Interviewer: The target is the DUF2087 domain-containing protein from Dermabacter.

Target sequence: MTATAHARNTDPHTSHEAAATVKVTRNRLALLTFIKTSMPRQFTDKQLVAAYTKAQGRPGVPEQAESGIRTRRKELADANLLHNIGTVRNGRRPEQLWEVAA

Starting nanobody, numbered sequentially: QVQLQESGGGLVQAGGSLRLSCAASGTIDSNSVMGWYRQAPGKEREFVATIFTDTLKEYADSVKGRFTISRDNAKNTVYLQMNSLKPEDTAVYYCAVYMLRRGRVPPLEEYWGQGTQVTVSS

Structure prediction before any mutation:
């Protein structure tokens, strides 16, 4: 049988660390895809969190806590998949403005 | 459907090197994540490495500095260069691909290969 193992990992032994790494990888990919398909071209973390939280639970939008969304966004920016393009003032504190790098 | 075929495993002396390859057939999204996991007999499957882009790679602590992951998007292939091999690296190595397909059900897809044996003798 050379067929791929389908769907979710059903192996009898997967370490907690390996499972957590898979979950983070899945969530980061889901967030980038959501940004590319469902966010305005330019956005803040507040806008991203609000939009993602409203949509999560739909296919391809797994639940992520607000802190997880912010962490995944930072990881994408650190990898140059998102660029900081300045700040905007939407209240008392300025917010960083992000866009997809290409 | 995506099928994954690992190759490059084998028997090698401690301190030696091997290069694993995993070719994906079918359509792979450019926003996919590819990776390697391993499992020794009687042990849990453990993370080895993943790659999204050249600037977003992750490694297990046990392989940092010795293993290098890379990918060739034109060939839909991920590689694992394994240097300074130790007997503790003996395991079946599995290739994995994760991708999100918009408009599909399920939209988040996870594919695994059948594995390739790596045996490091002392």
């Amino acid at each position: 049988m050379t067929a791929t193992a389908h769907a979710r990992n059903t192996d009898p032994h997967t370490s907690h660390e390996a499972a957590a790494t898979v979950k983070v990888t899945r969530n980061r990919l889901a967030l980038l895809t959501f940004i590319k398909t469902s966010m305005p071209r330019q956005f803040t973390d507040k806008q991203l969190v609000a939009a993602y939280t409203k949509a999560q639970g739909r296919p391809g939008v797994p639940e992520q806590a607000e802190s997880g969304i912010r962490t995944r966004r930072k990881e994408l920016a650190d990898a140059n998949l998102l660029h900081n393009i300045g700040t905007v003032r939407n209240g008392r504190r300025p917010e960083q403005l992000w866009e997809v790098a290409a | 459907q995506v099928q994954l075929q690992e190759s490059g495993g084998g028997l090698v002396q401690a301190g030696g090197s091997l290069r694993l390859s995993c070719a994906a057939s079918g359509t792979i999204d450019s926003n996919s994540v590819m990776g390697w996991y391993r499992q020794a007999p009687g042990k849990e499957r453990e993370f080895v490495a993943t790659i999204f882009t050249d600037t977003l790679k992750e490694y297990a602590d046990s392989v940092k500095g010795r293993f290098t992951i890379s990918r060739d998007n034109a060939k839909n292939t991920v590689y694992l260069q394994m240097n300074s091999l130790k007997p503790e690296d003996t395991a079946v190595y599995y290739c994995a691909v994760y991708m999100l397909r918009r408009g599909r059900v399920p939209p988040l897809e996870e594919y695994w290969g059948q594995g390739t044996q790596v045996t490091v003798s002392s």

Designer: All structures and binding effects here are predicted, not measured.

Interviewer: In CDR2, the binder's E58 forms a salt bridge with target R28. Would E58D make the binder better?

Designer: Probably not; predicted binding looks unchanged. The shorter acid keeps the bridge, which may be why. The starting design remains the incumbent.

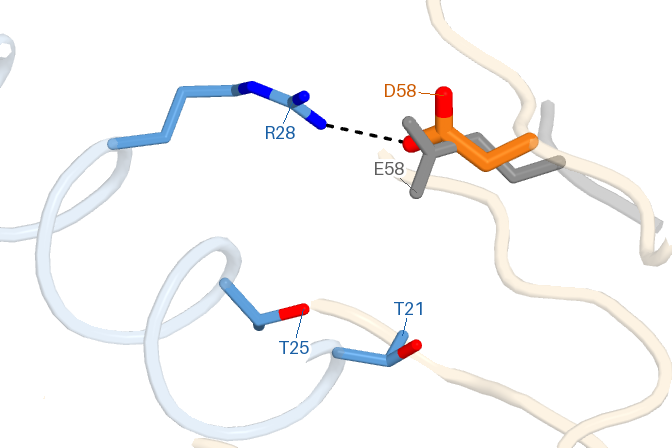
E58D near target T21, T25 and R28, with the old side chain gray, the new one orange and the target blue. In every panel, a dashed line is a polar contact in that particular model; a bond that most other predictions lack is treated as absent in the text.

Interviewer: N31, in CDR1, grazes target L29, L32 and K36. Say whether N31M+E58Q hurts or helps.

Designer: It hurts predicted binding, and the pair is dropped. No reliable pose emerges. Glutamine cannot form the salt bridge, but either mutation could be responsible.

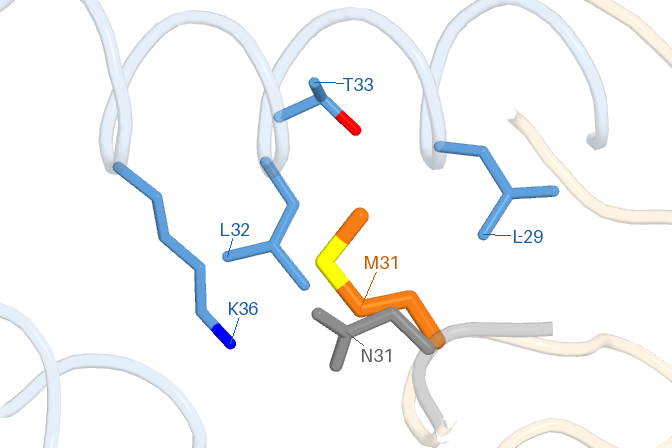
N31M near target L29, L32, T33 and K36.

Interviewer: Y111, in CDR3, makes no lasting target contact. What happens with Y111E?

Designer: Nothing really is predicted to change. Glutamate finds no steady partner either, so the incumbent stays.

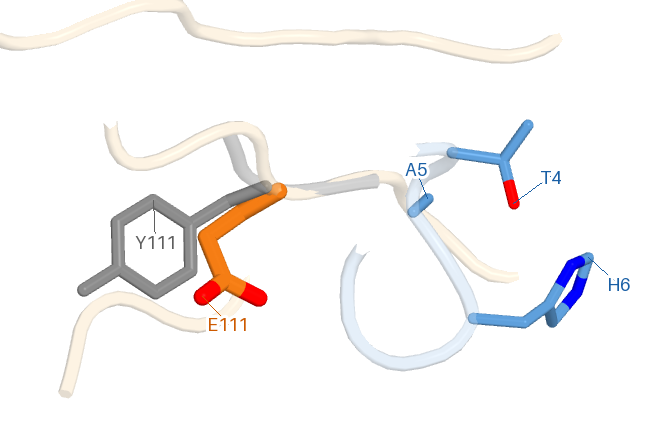
Y111E near target T4, A5 and H6.

Interviewer: CDR3's L108 rests against target R26. Would L108F improve the binder?

Designer: Probably, yes, and it becomes the incumbent. Phenylalanine keeps R26 and reaches target A30, G60 and P62. Its broad ring likely covers surface between helix and loop that leucine misses.

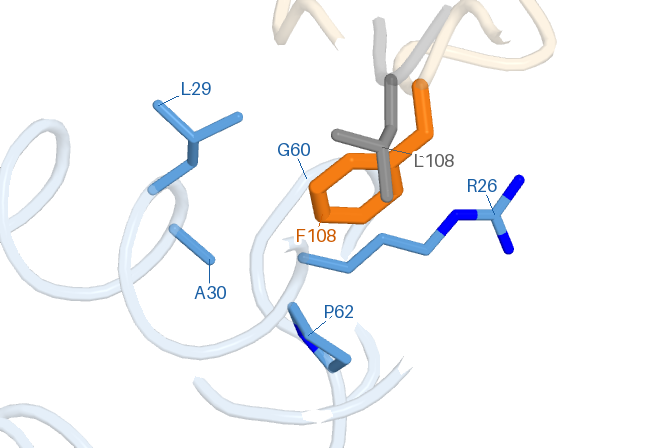
L108F with target R26, L29, A30, G60 and P62.

Interviewer: CDR2's F52 lies against target L29, L32 and L81. Does F52W hurt or help?

Designer: It is predicted to hurt, so F52 stays. Tryptophan gains target R28 and L76 but loses L81, and binder Y37 loses target V22. The double ring may be too bulky for this hydrophobic patch.

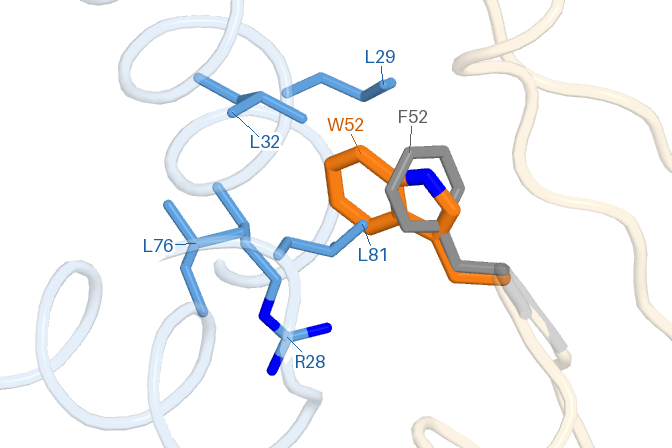
F52W with target R28, L29, L32, L76 and L81.

Interviewer: CDR3's R102 touches target T33 and T37, while F108 spans helix and loop. What happens with R102E+F108Y?

Designer: Predicted binding is roughly unchanged, and the incumbent holds. E102 forms a salt bridge with target K36, and Y108 touches R26 and L29. The binder shifts, losing its T55 hydrogen bond to target A79. Gains and losses may cancel.

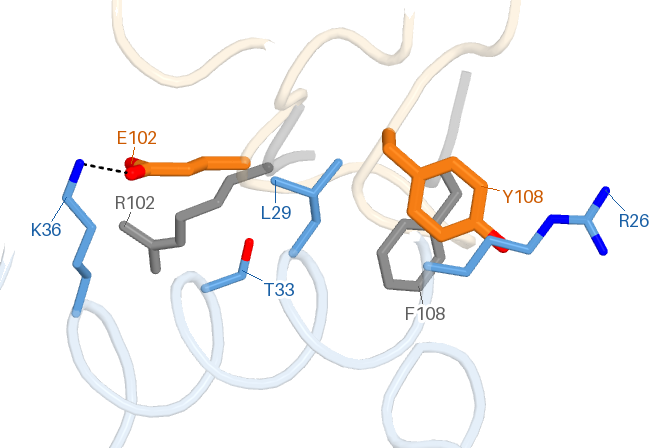
R102E+F108Y with target R26, L29, T33 and K36, the old binder overlaid on the new pose.

Interviewer: F52 sits on those target leucines, and nearby L56 contacts target R28 and A79. Would F52L+L56I be better?

Designer: Probably not; it looks far worse and is discarded. There is no dependable pose to inspect. Both replacements are hydrophobic, so shape may matter, though this trial cannot separate them.

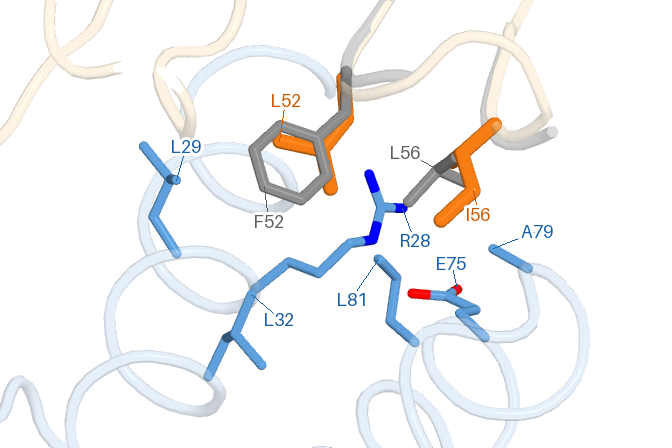
F52L+L56I overlaid on the earlier pose, near target R28, L29, L32, A79 and L81.

Interviewer: N31 brushes target L29, and F108 covers R26, A30, G60 and P62. Say whether N31D+F108L hurts or helps.

Designer: It hurts in the prediction, so neither is kept. D31 gains a salt bridge with target K36, but L108 retains only R26. Losing the ring probably outweighs the charge pair, consistent with L108F alone.

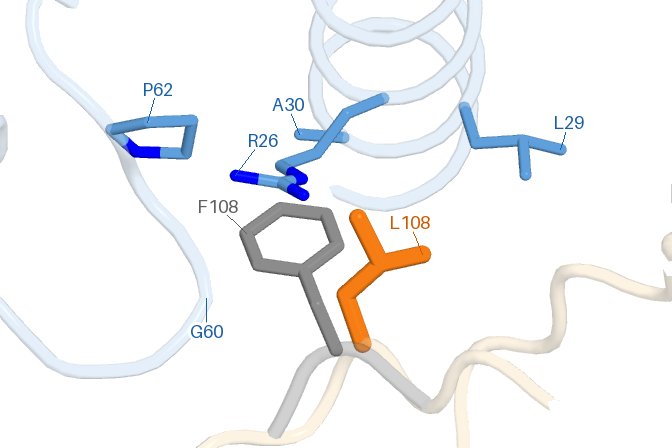
F108L with target R26, L29, A30, G60 and P62.

Interviewer: What happens if F52, on its leucine patch, alone changes through F52V?

Designer: Predicted binding gets far weaker, with no trustworthy pose, and F52 stays. Valine is probably too short to cover the patch.

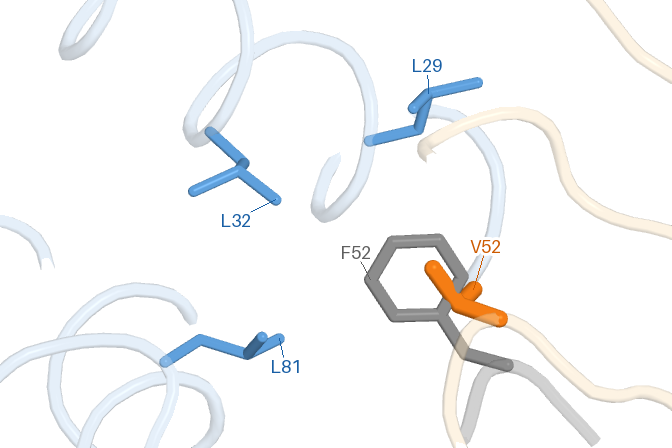
F52V near target L29, L32 and L81.

Interviewer: CDR3's Y98 contacts target V22 and T25. Would Y98L make the binder better?

Designer: Probably, yes; this is the new incumbent. Leucine touches T25 and R26, and binder L100 gains target L29, although other packing is lost. Shedding the hydroxyl may suit this partly nonpolar spot, but the contacts give no clear explanation.

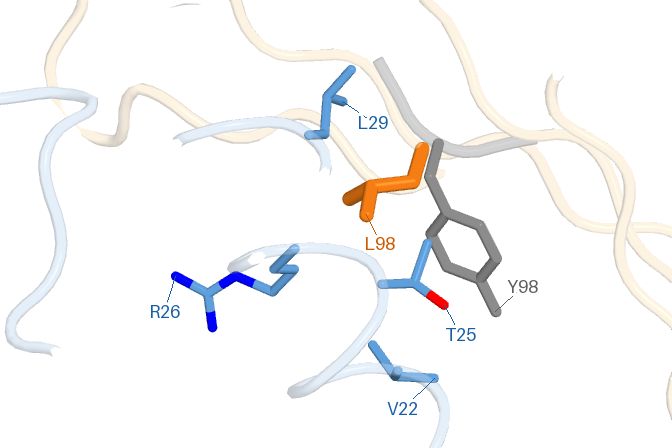
Y98L with target V22, T25, R26 and L29.

Interviewer: L98 now meets target T25 and R26, and F52 still covers the leucines. Does F52H+L98F hurt or help?

Designer: It helps predicted binding, and both carry forward. F98 regains target V22, while H52 only skims L29 and L32. The binder shifts: its V33 reaches target L29, Y37 hydrogen-bonds to T21, and Q39 meets P12. The new seating may explain the gain, but neither mutation can be credited alone.

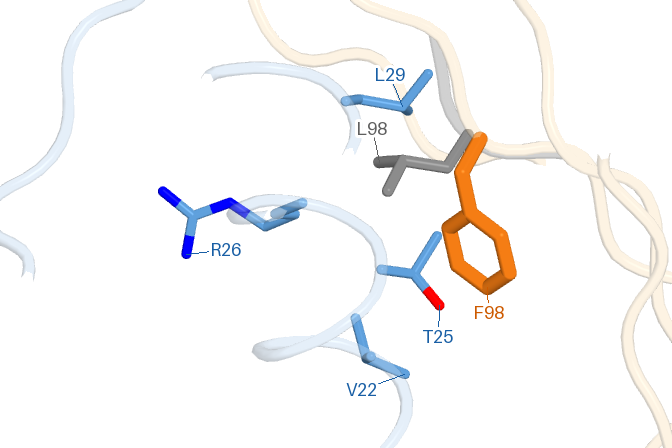
L98F with target V22, T25, R26 and L29.

Interviewer: In CDR3, L100 touches target A30, T33 and G60, and R102 touches T33 and T37. What happens with L100T+R102N?

Designer: Predicted binding weakens, so the incumbent stands. The pose moves, T100 contacts target L29 and hydrogen-bonds to T33, and N102 has no stable partner. These smaller polar residues seem to sacrifice too much packing.

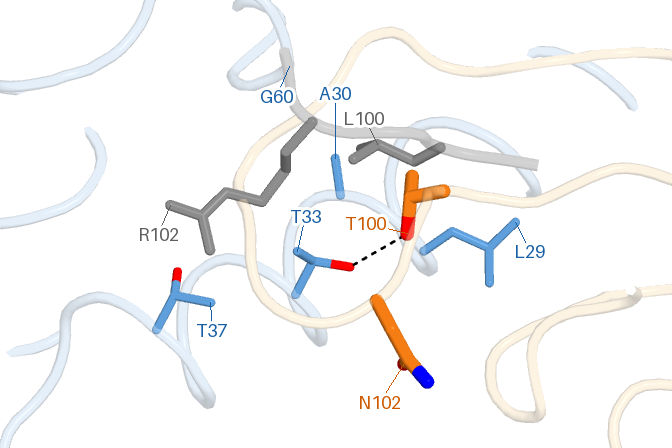
L100T+R102N with target L29, A30, T33, T37 and G60.

Interviewer: CDR2's T55 sits against target A79 and hydrogen-bonds to its backbone. Would T55G be an improvement?

Designer: Probably not; it looks far worse and is rejected. Glycine loses the contact, the binder moves, and framework R45 loses its backbone hydrogen bonds to target H13 and S15. Threonine may anchor CDR2, and glycine could also loosen that loop.

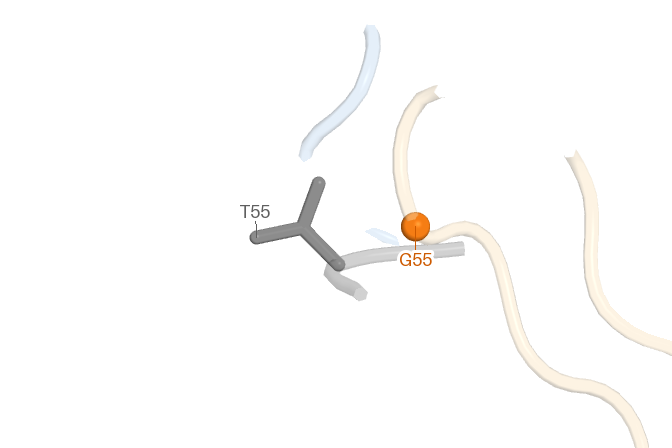
T55G, with the old binder overlaid on the new pose and no target residue close enough to draw.

Interviewer: CDR3's M99 grazes target L29, while F108 still spans R26 to P62. Say whether M99Q+F108L hurts or helps.

Designer: It hurts predicted binding, and both are dropped. Q99 remains peripheral, L108 keeps only target R26, and the pose shifts. The missing ring is again the likelier cause.

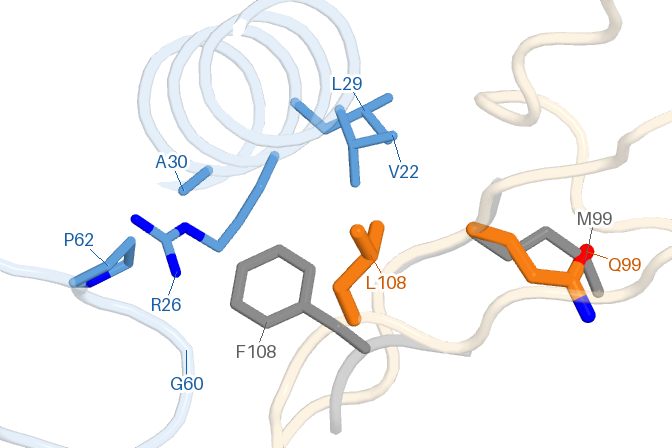
M99Q+F108L with target V22, R26, L29, A30, G60 and P62.

Interviewer: L100 still meets target A30, T33 and G60, and R102 meets T33 and T37. What happens with L100Y+R102L?

Designer: Predicted binding improves, giving a new incumbent. Y100 adds target R26 and L29 and hydrogen-bonds to the G60 backbone, while L102 keeps T33. Binder H52 gains target L81 and a hydrogen bond to R28, as E58 loses its salt bridge. Tyrosine plausibly ties helix to loop, though L102 may contribute.

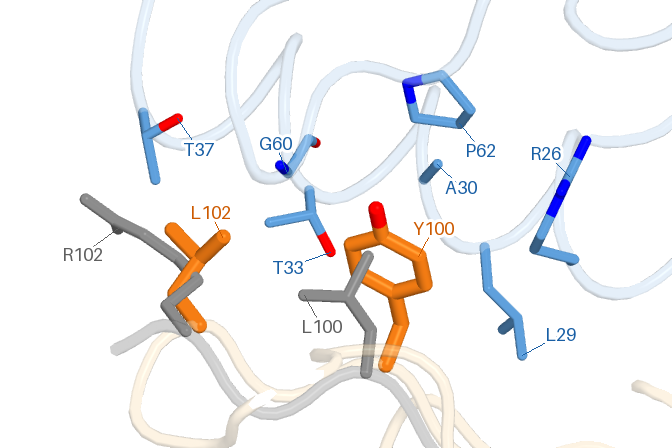
L100Y+R102L with target R26, L29, A30, T33, T37, G60 and P62.

Interviewer: With Y100 lying across that helix and loop, would Y100A make the binder better?

Designer: Probably not; it looks far worse, so Y100 stays. Alanine touches only target L29, the pose shifts, and binder H52 loses R28 and L81. The tyrosine appears to support the wider interface.

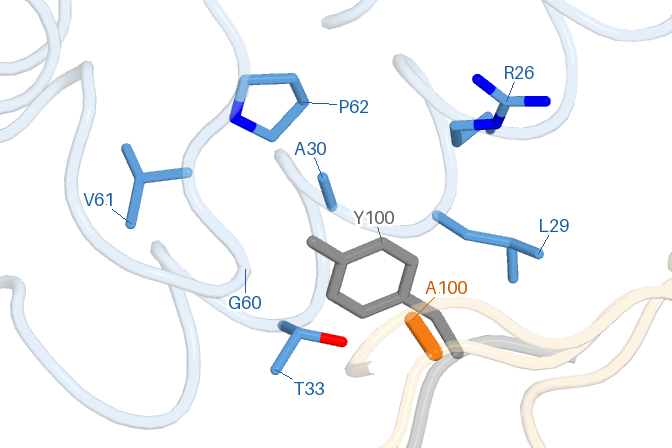
Y100A with target R26, L29, A30, T33, G60, V61 and P62.

Interviewer: Which design comes out best overall?

Designer: The one carrying F52H+Y98F+L100Y+R102L+L108F, predicted to bind far better than the start.

Final sequence: QVQLQESGGGLVQAGGSLRLSCAASGTIDSNSVMGWYRQAPGKEREFVATIHTDTLKEYADSVKGRFTISRDNAKNTVYLQMNSLKPEDTAVYYCAVFMYRLGRVPPFEEYWGQGTQVTVSS

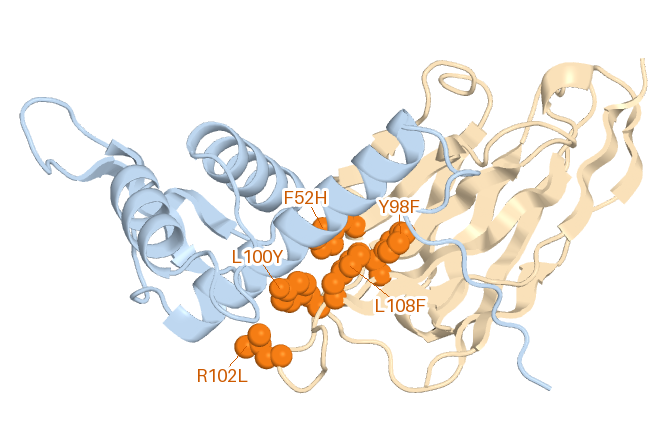
The final complex, with the target pale blue, the binder pale orange and changed side chains as orange spheres.

Interviewer: What does this target want from a binder?

Designer: The predictions favor broad CDR3 rings along the target's helix: tyrosine at binder 100, also reaching the G60 backbone, and phenylalanine at 108, finally against target V22 and R26. They favor a nonpolar residue at 98, over target T25.

In CDR2, a single ring seems to suit 52, either phenylalanine or, alongside F98, histidine. Threonine at 55 supplies hydrogen bonds to the target backbone around A79. Framework Y37, E44, R45 and F47 hold the target's H13 to V22 stretch, though no mutation tests them.

The predictions disfavor shrinking 52, 55, 100 or 108, and tryptophan at 52. New salt bridges to target K36 bring no net predicted gain in the pairs tried, so close packing and backbone hydrogen bonds look more promising than added charge pairs.